Designing a minibinder for a Microbacterium DUF1905 protein

A phenylalanine set between two glycines in a loop marks the binding site on our target, a DUF1905 domain-containing protein from Microbacterium. Beside it lie strands and loops bearing aromatic and basic side chains. All structures and binding outcomes here are computed predictions, and none comes from an experiment.

Target sequence: MQVEFAADIWRWEARAELWCFVAVPDEISEALHELPGPRAGFGSVPVEVRLAASVWRTSIFPETARGRFVLPLKKAVRQRYGLGVGDRVTVSIETVGI

Starting minibinder, 85 residues: QLEEFERFLGSERYKDFSVDEFVDVAIVYFAMFAKSASNRELRRYERELRRLERKYQRLKDKSDATFRRFREEVKRIARRFYAEQ

Computed backbone of the complex, before any changes:
């Protein structure tokens, strides 16, 4: 499954400043919950992410058992493009290891 | 909870991740799911995993066996920090 979406960057205030996230839109999150095959623990889904010229791998994590997924944006990518909280980005994700 | 974390760390779905990609996921996973851990504990966990990351990035041997050893070391660190919960 490969999808592209735009989302706003936010930061998890309760934890260290290491990560910012974007939320996977509800319709895409619902489709992700319906994918066949084993999960990689805690309902997580390994993905390849594309943002601008950067491609990397990470996992998306459901906020609740059947809730929306969140995608961590690693610091190196944020620094490369000068991205911060409140910025809107377009990302492409593709499920891997299926 | 520990069983879910071990399932995550041992999943074959991560077999093609680089050392830095796997460390990033392991840190985020702890931050999200070890809710009783303090921010100080999270920063200590991160420092230990980043040290391990640098160790394995310097190695010339990039074999699957070396990556499996790295993942076992990540698992040992994670078990220690989960035991403190």

Each trial modifies the baseline, the best design so far. Changes are always in the binder, and target residues are always identified as such.

Problem 1. What does E21W/I27W/A34W do to binding?

Solution. Computed binding goes down sharply, and the binder cannot be placed reliably. In helix 2, E21 had a salt bridge to target R57 and I27 lay against target W19; loop residue A34 hydrogen-bonded to target R15 through its backbone. The tryptophans may be too bulky.

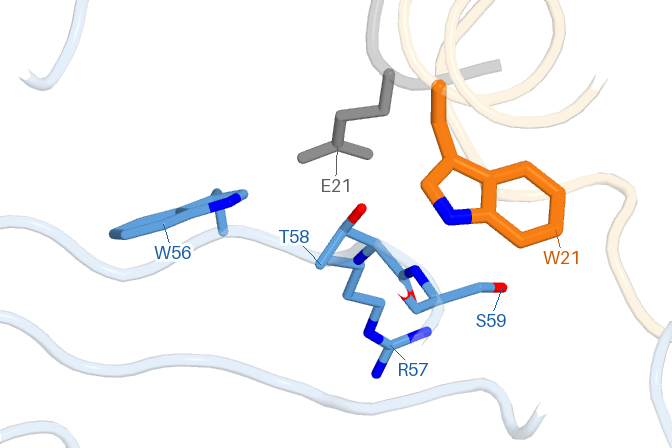
E21W near target W56, R57, T58 and S59, with the old side chain gray, the new one orange and target residues blue. Only one of the repeated predictions is pictured each time, with dashes for its possible hydrogen bonds; a bond that most other predictions lack is treated as absent in the text.

Problem 2. How does F8L/M32L fare?

Solution. The pair is predicted to be tolerated, without gain, so the baseline stays. In helix 1, L8 sits more closely against target G41 and F42. L32 keeps methionine's partners, target W12 and F61, and adds target F21, but V28 loses target F61.

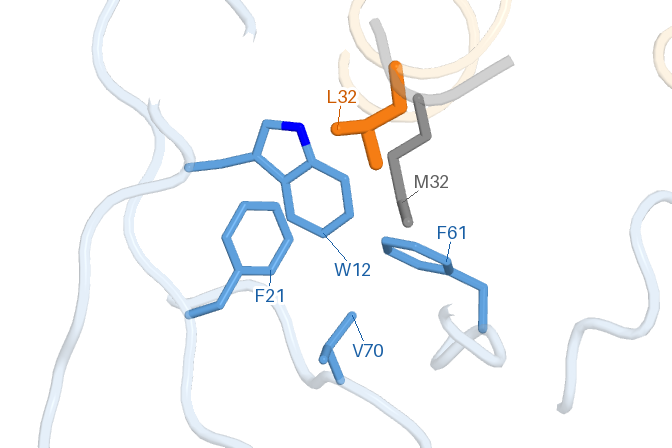
M32L among target W12, F21, F61 and V70.

Problem 3. What about F8L/S11D?

Solution. Predicted affinity increases, making this the baseline. L8 rests on target G41, which F8 only grazed, while loop residue D11 stays against target A40. Elsewhere, D24 gains target W19. The leucine may fit this loop better, but neither change is tested alone.

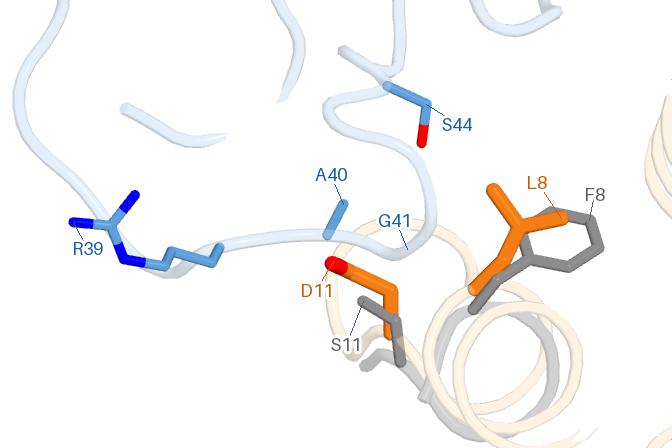
F8L/S11D beside target R39, A40, G41 and S44.

Problem 4. What follows from Y29A/A31L/K35E?

Solution. Computed binding goes up, and all three changes carry forward. In helix 2, A29 keeps target F61 but gives up tyrosine's wider contacts, including a hydrogen bond. L31 extends beyond target W12 to target A16 and W19, while loop position 35 loses its backbone bond to target R15. New nonpolar packing may outweigh the lost bonds.

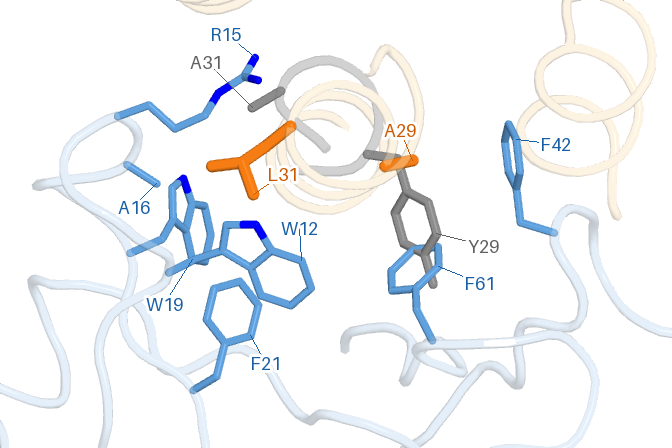
Y29A/A31L with target W12, A16, W19, F42 and F61.

Problem 5. How does V25A/N39A compare?

Solution. It is predicted to be severely damaging. V25 in helix 2 nestled against target strand residues T58 and S59, contacts that alanine loses. Position 39 is marginal before and after, so the missing valine is the likelier cause.

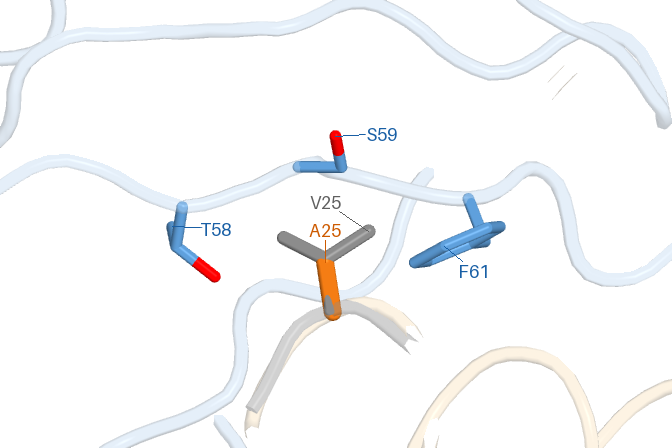
V25A near target T58, S59 and F61.

Problem 6. What happens with F17E/N39W?

Solution. Predicted affinity decreases. Loop residue F17 covered target R57 and T58; glutamate reaches only the arginine, which also loses its hydrogen bond with D16 and salt bridge with E21. W39 hardly engages, suggesting that the lost ring supported this polar cluster.

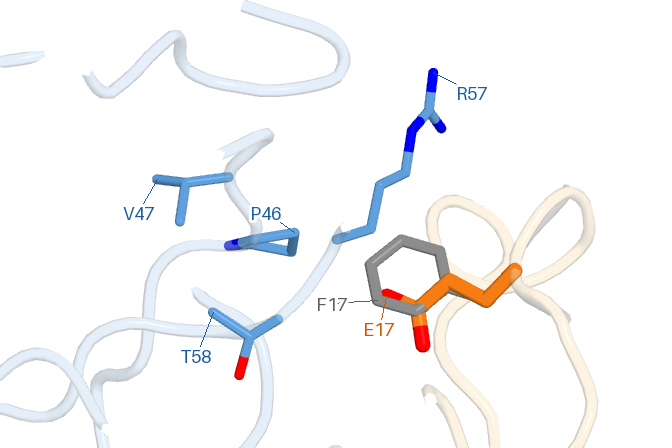
F17E near target P46, R57 and T58.

Problem 7. Does A34G/N39Y/L42Q alter binding?

Solution. Computed binding holds level, and the baseline stands. In helix 3, Y39 gains contact with target R15 as Q42 largely gives it up, perhaps an even trade. Position 34 remains peripheral.

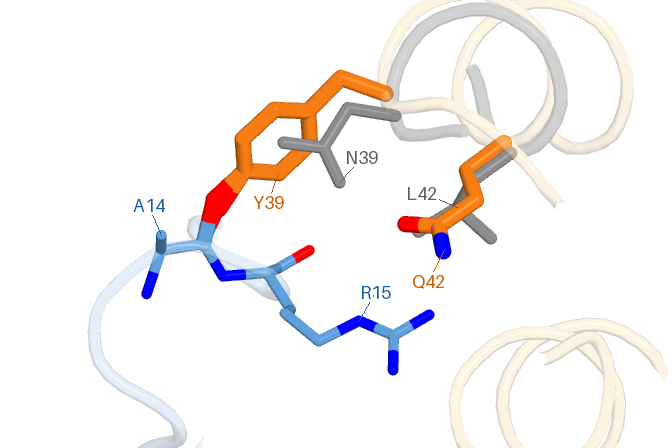
N39Y/L42Q beside target A14 and R15.

Problem 8. What is the effect of R13Y/A29F/A37S?

Solution. Predicted affinity decreases greatly. At loop position 13, tyrosine trades arginine's contacts with target V96 and G97 for target R39 and A40, while R7 and D11 lose packing on that same target loop. This rearrangement may outweigh the new contacts of F29 with target F42 and S37 with target R15.

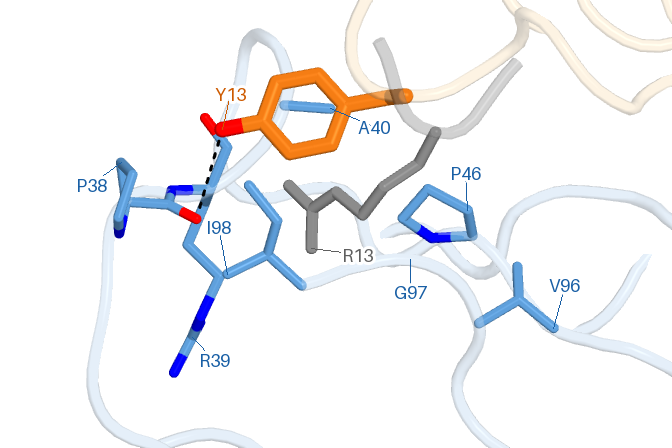
R13Y with target P38, R39, A40, P46, V96 and G97.

Problem 9. Where does R7T/L42A lead?

Solution. Predicted affinity is essentially unchanged, and neither change is kept. T7 in helix 1 still meets target G41 but lacks arginine's hydrogen bond to the backbone of target R39. A42 scarcely reaches target R15. Both lost interactions appear dispensable.

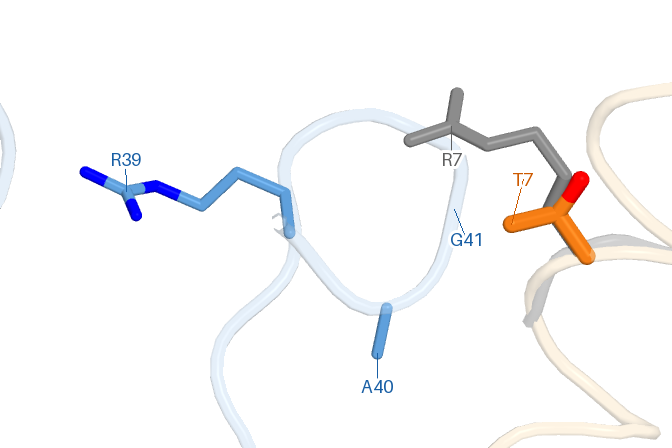
R7T beside target R39, A40 and G41.

Problem 10. How does the design respond to E21D/L31S?

Solution. These changes are predicted to be tolerated, leaving the baseline in place. The shorter acid still bonds to the backbone of target R57, but its salt bridge moves to target K74. S31 loses leucine's packing and makes a backbone bond to target R15, which may compensate.

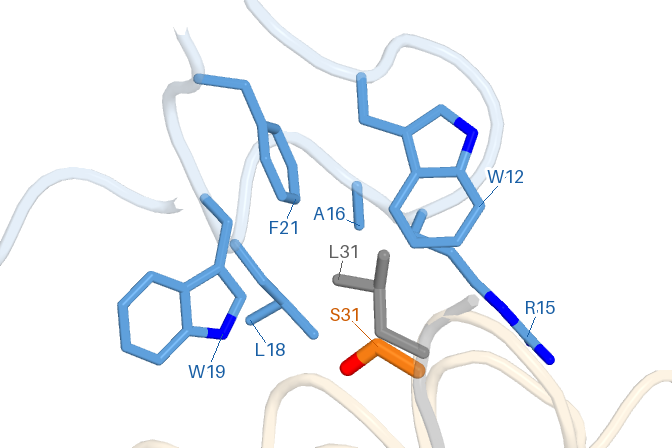
L31S near target W12, R15, A16 and W19.

Problem 11. What comes of F17K/M32Y?

Solution. Computed binding goes down steeply. K17 only brushes target R57 and T58, where phenylalanine packed. In helix 2, Y32 gains target F21 but loses target F61. Either loss could contribute.

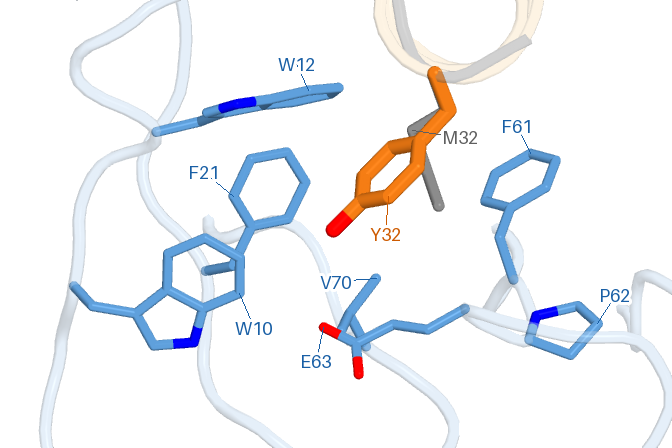
M32Y among target W12, F21, F61 and V70.

Problem 12. How does R7K/L8W/V28F turn out?

Solution. The combination is predicted to be damaging. W8 loses leucine's contacts with target F42 and F61, and F28 in helix 2 also loses target F61. K7 lacks the bond to target R39, but so did the tolerated T7, which points toward poorly fitting rings.

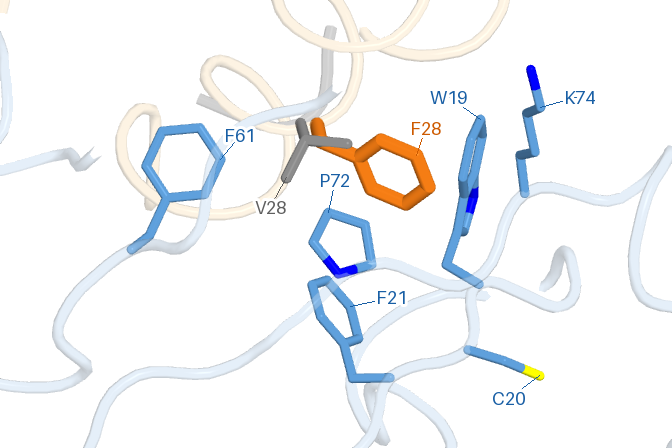
V28F among target W19, F21, F61 and P72.

Problem 13. What does F5L/N39D/E48R do?

Solution. It is predicted to be advantageous and becomes the baseline. L5 in helix 1 keeps contact with target F42, which Y82 in helix 4 now joins. D39 lies loosely near target R15, possibly adding charge attraction, while position 48 in helix 3 has no lasting target contact. The contacts do not clearly explain the gain.

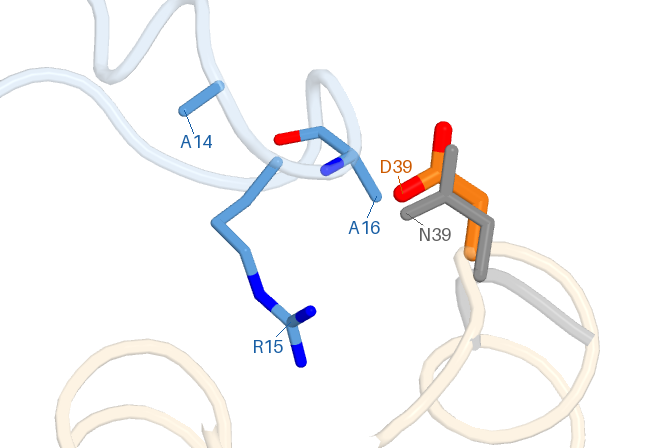
N39D near target A14, R15 and A16.

Problem 14. What results from R7Y/F17D/E21H?

Solution. Predicted affinity decreases sharply. D17 loses the ring's packing on target R57 and T58. H21 bonds to the backbone of target T58 but forfeits the salt bridge. Since Y7 still meets target G41, the trouble probably lies along the strand.

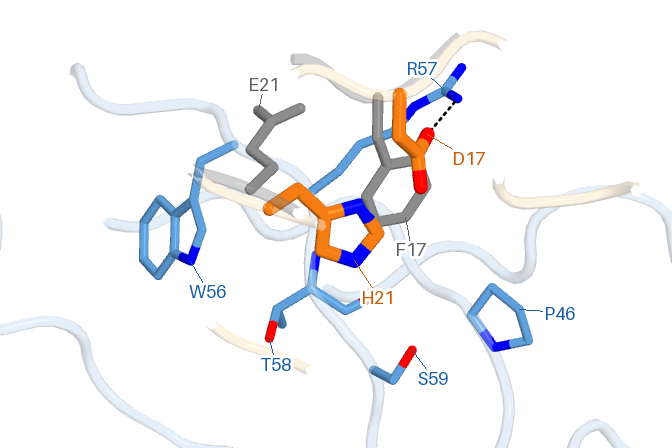
F17D/E21H with target P46, R57, T58 and S59.

Problem 15. How does V25S/I27Y/A37Y perform?

Solution. Computed binding goes far down. S25 replaces valine's packing with a hydrogen bond to target S59. Y27 retains target W19, and loop residue Y37 keeps the backbone bond to target R15. As in trial 5, lost packing at 25 is suspect, though not isolated.

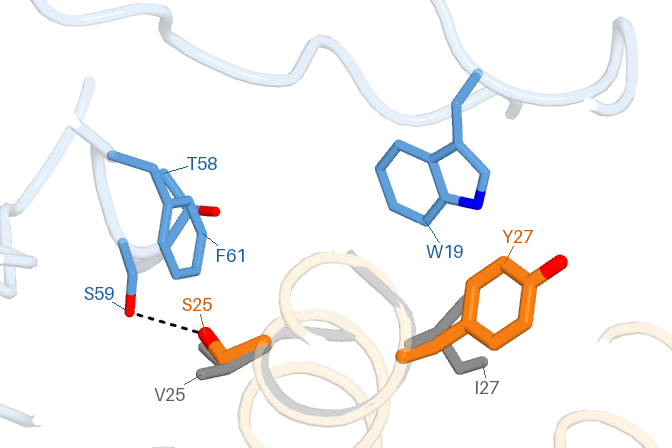
V25S/I27Y near target W19, T58, S59 and F61.

Problem 16. What should we expect from D11E/F17H/E46P?

Solution. The set is predicted to be highly damaging, and the binder shifts position. E11 loosens from target A40, H17 loses target T58, and D20 loses its salt bridge to target K74. Position 46 lies outside the interface, but proline could distort helix 3.

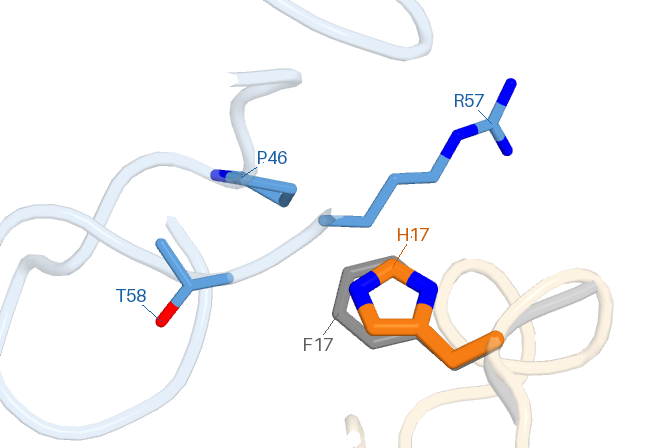
F17H beside target P46, R57 and T58.

Problem 17. What does D16E/F17I/F33H bring?

Solution. Predicted affinity decreases steeply, with no dependable binding arrangement. Previously, the D16 backbone bonded to target R57, F17 covered that strand, and F33 in helix 2 touched target F42 and F61. Replacing both phenylalanines may weaken both regions at once.

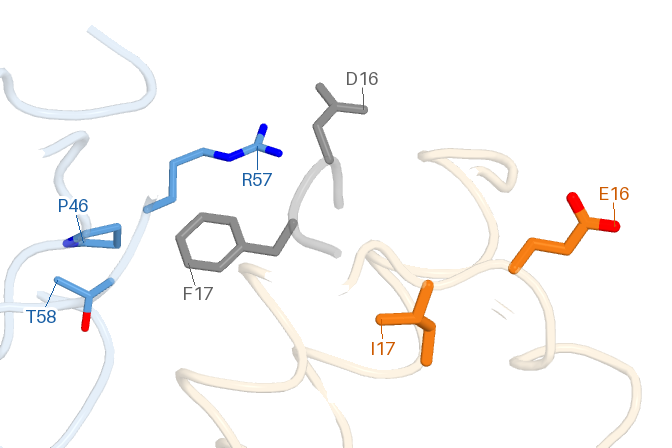
D16E/F17I overlaid on the earlier design's pose, near target P46, R57 and T58.

Problem 18. How does R7Y/L8R/I27K affect binding?

Solution. Computed binding goes down heavily, and the binder moves. R8 leaves leucine's site on target G41, F42 and F61 for target G43 and S44. Y7 disengages, and E4 and L5 lose target F42, although K27 retains target W19. A charge in that nonpolar site may displace helix 1.

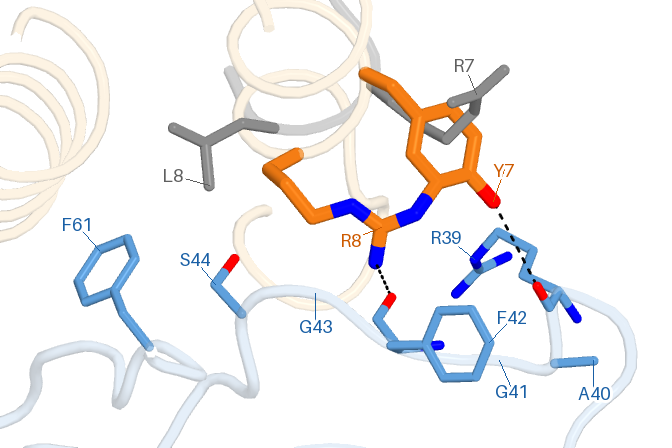
R7Y/L8R with target G41, F42, G43, S44 and F61.

The best design comes from trial 13 and carries F5L/F8L/S11D/Y29A/A31L/K35E/N39D/E48R. Its predicted binding is far better than the starting design's, and its interface is modelled with confidence.

Final sequence: QLEELERLLGDERYKDFSVDEFVDVAIVAFLMFAESASDRELRRYERRLRRLERKYQRLKDKSDATFRRFREEVKRIARRFYAEQ

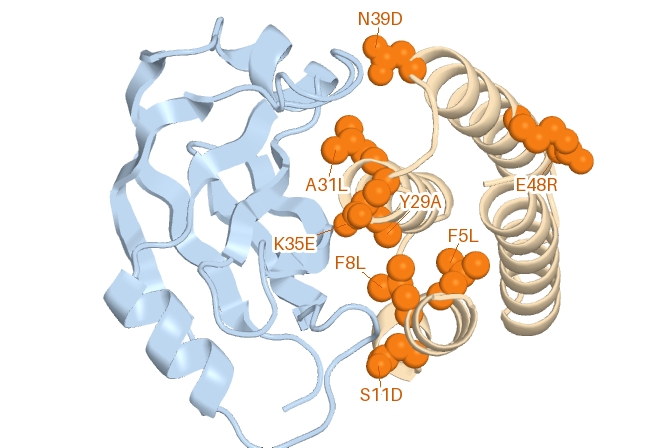
The final complex, with the target pale blue, the binder pale orange and side chains that differ from the start as orange spheres.

The predictions favor a nonpolar face against the target's aromatic residues. Binder L5, L8, A29 and F33 gather around target F42, while I27, V28, L31 and M32 cover the patch formed by target W12, W19, F21 and F61. Moderate size seems to suit positions 8 and 28, and position 31 can accept serine, at least alongside E21D.

Along target R57 to S59, the predictions favor phenylalanine at binder position 17, valine at 25 and an acid at 21, with D20 pairing with target K74 nearby. They also favor keeping R13 against target V96 and G97. Positions 39 and 42 appear more forgiving. Although every change came in company, the patterns advise against replacing F17, shrinking V25, putting arginine or tryptophan at 8, or crowding helix 2 with more large rings.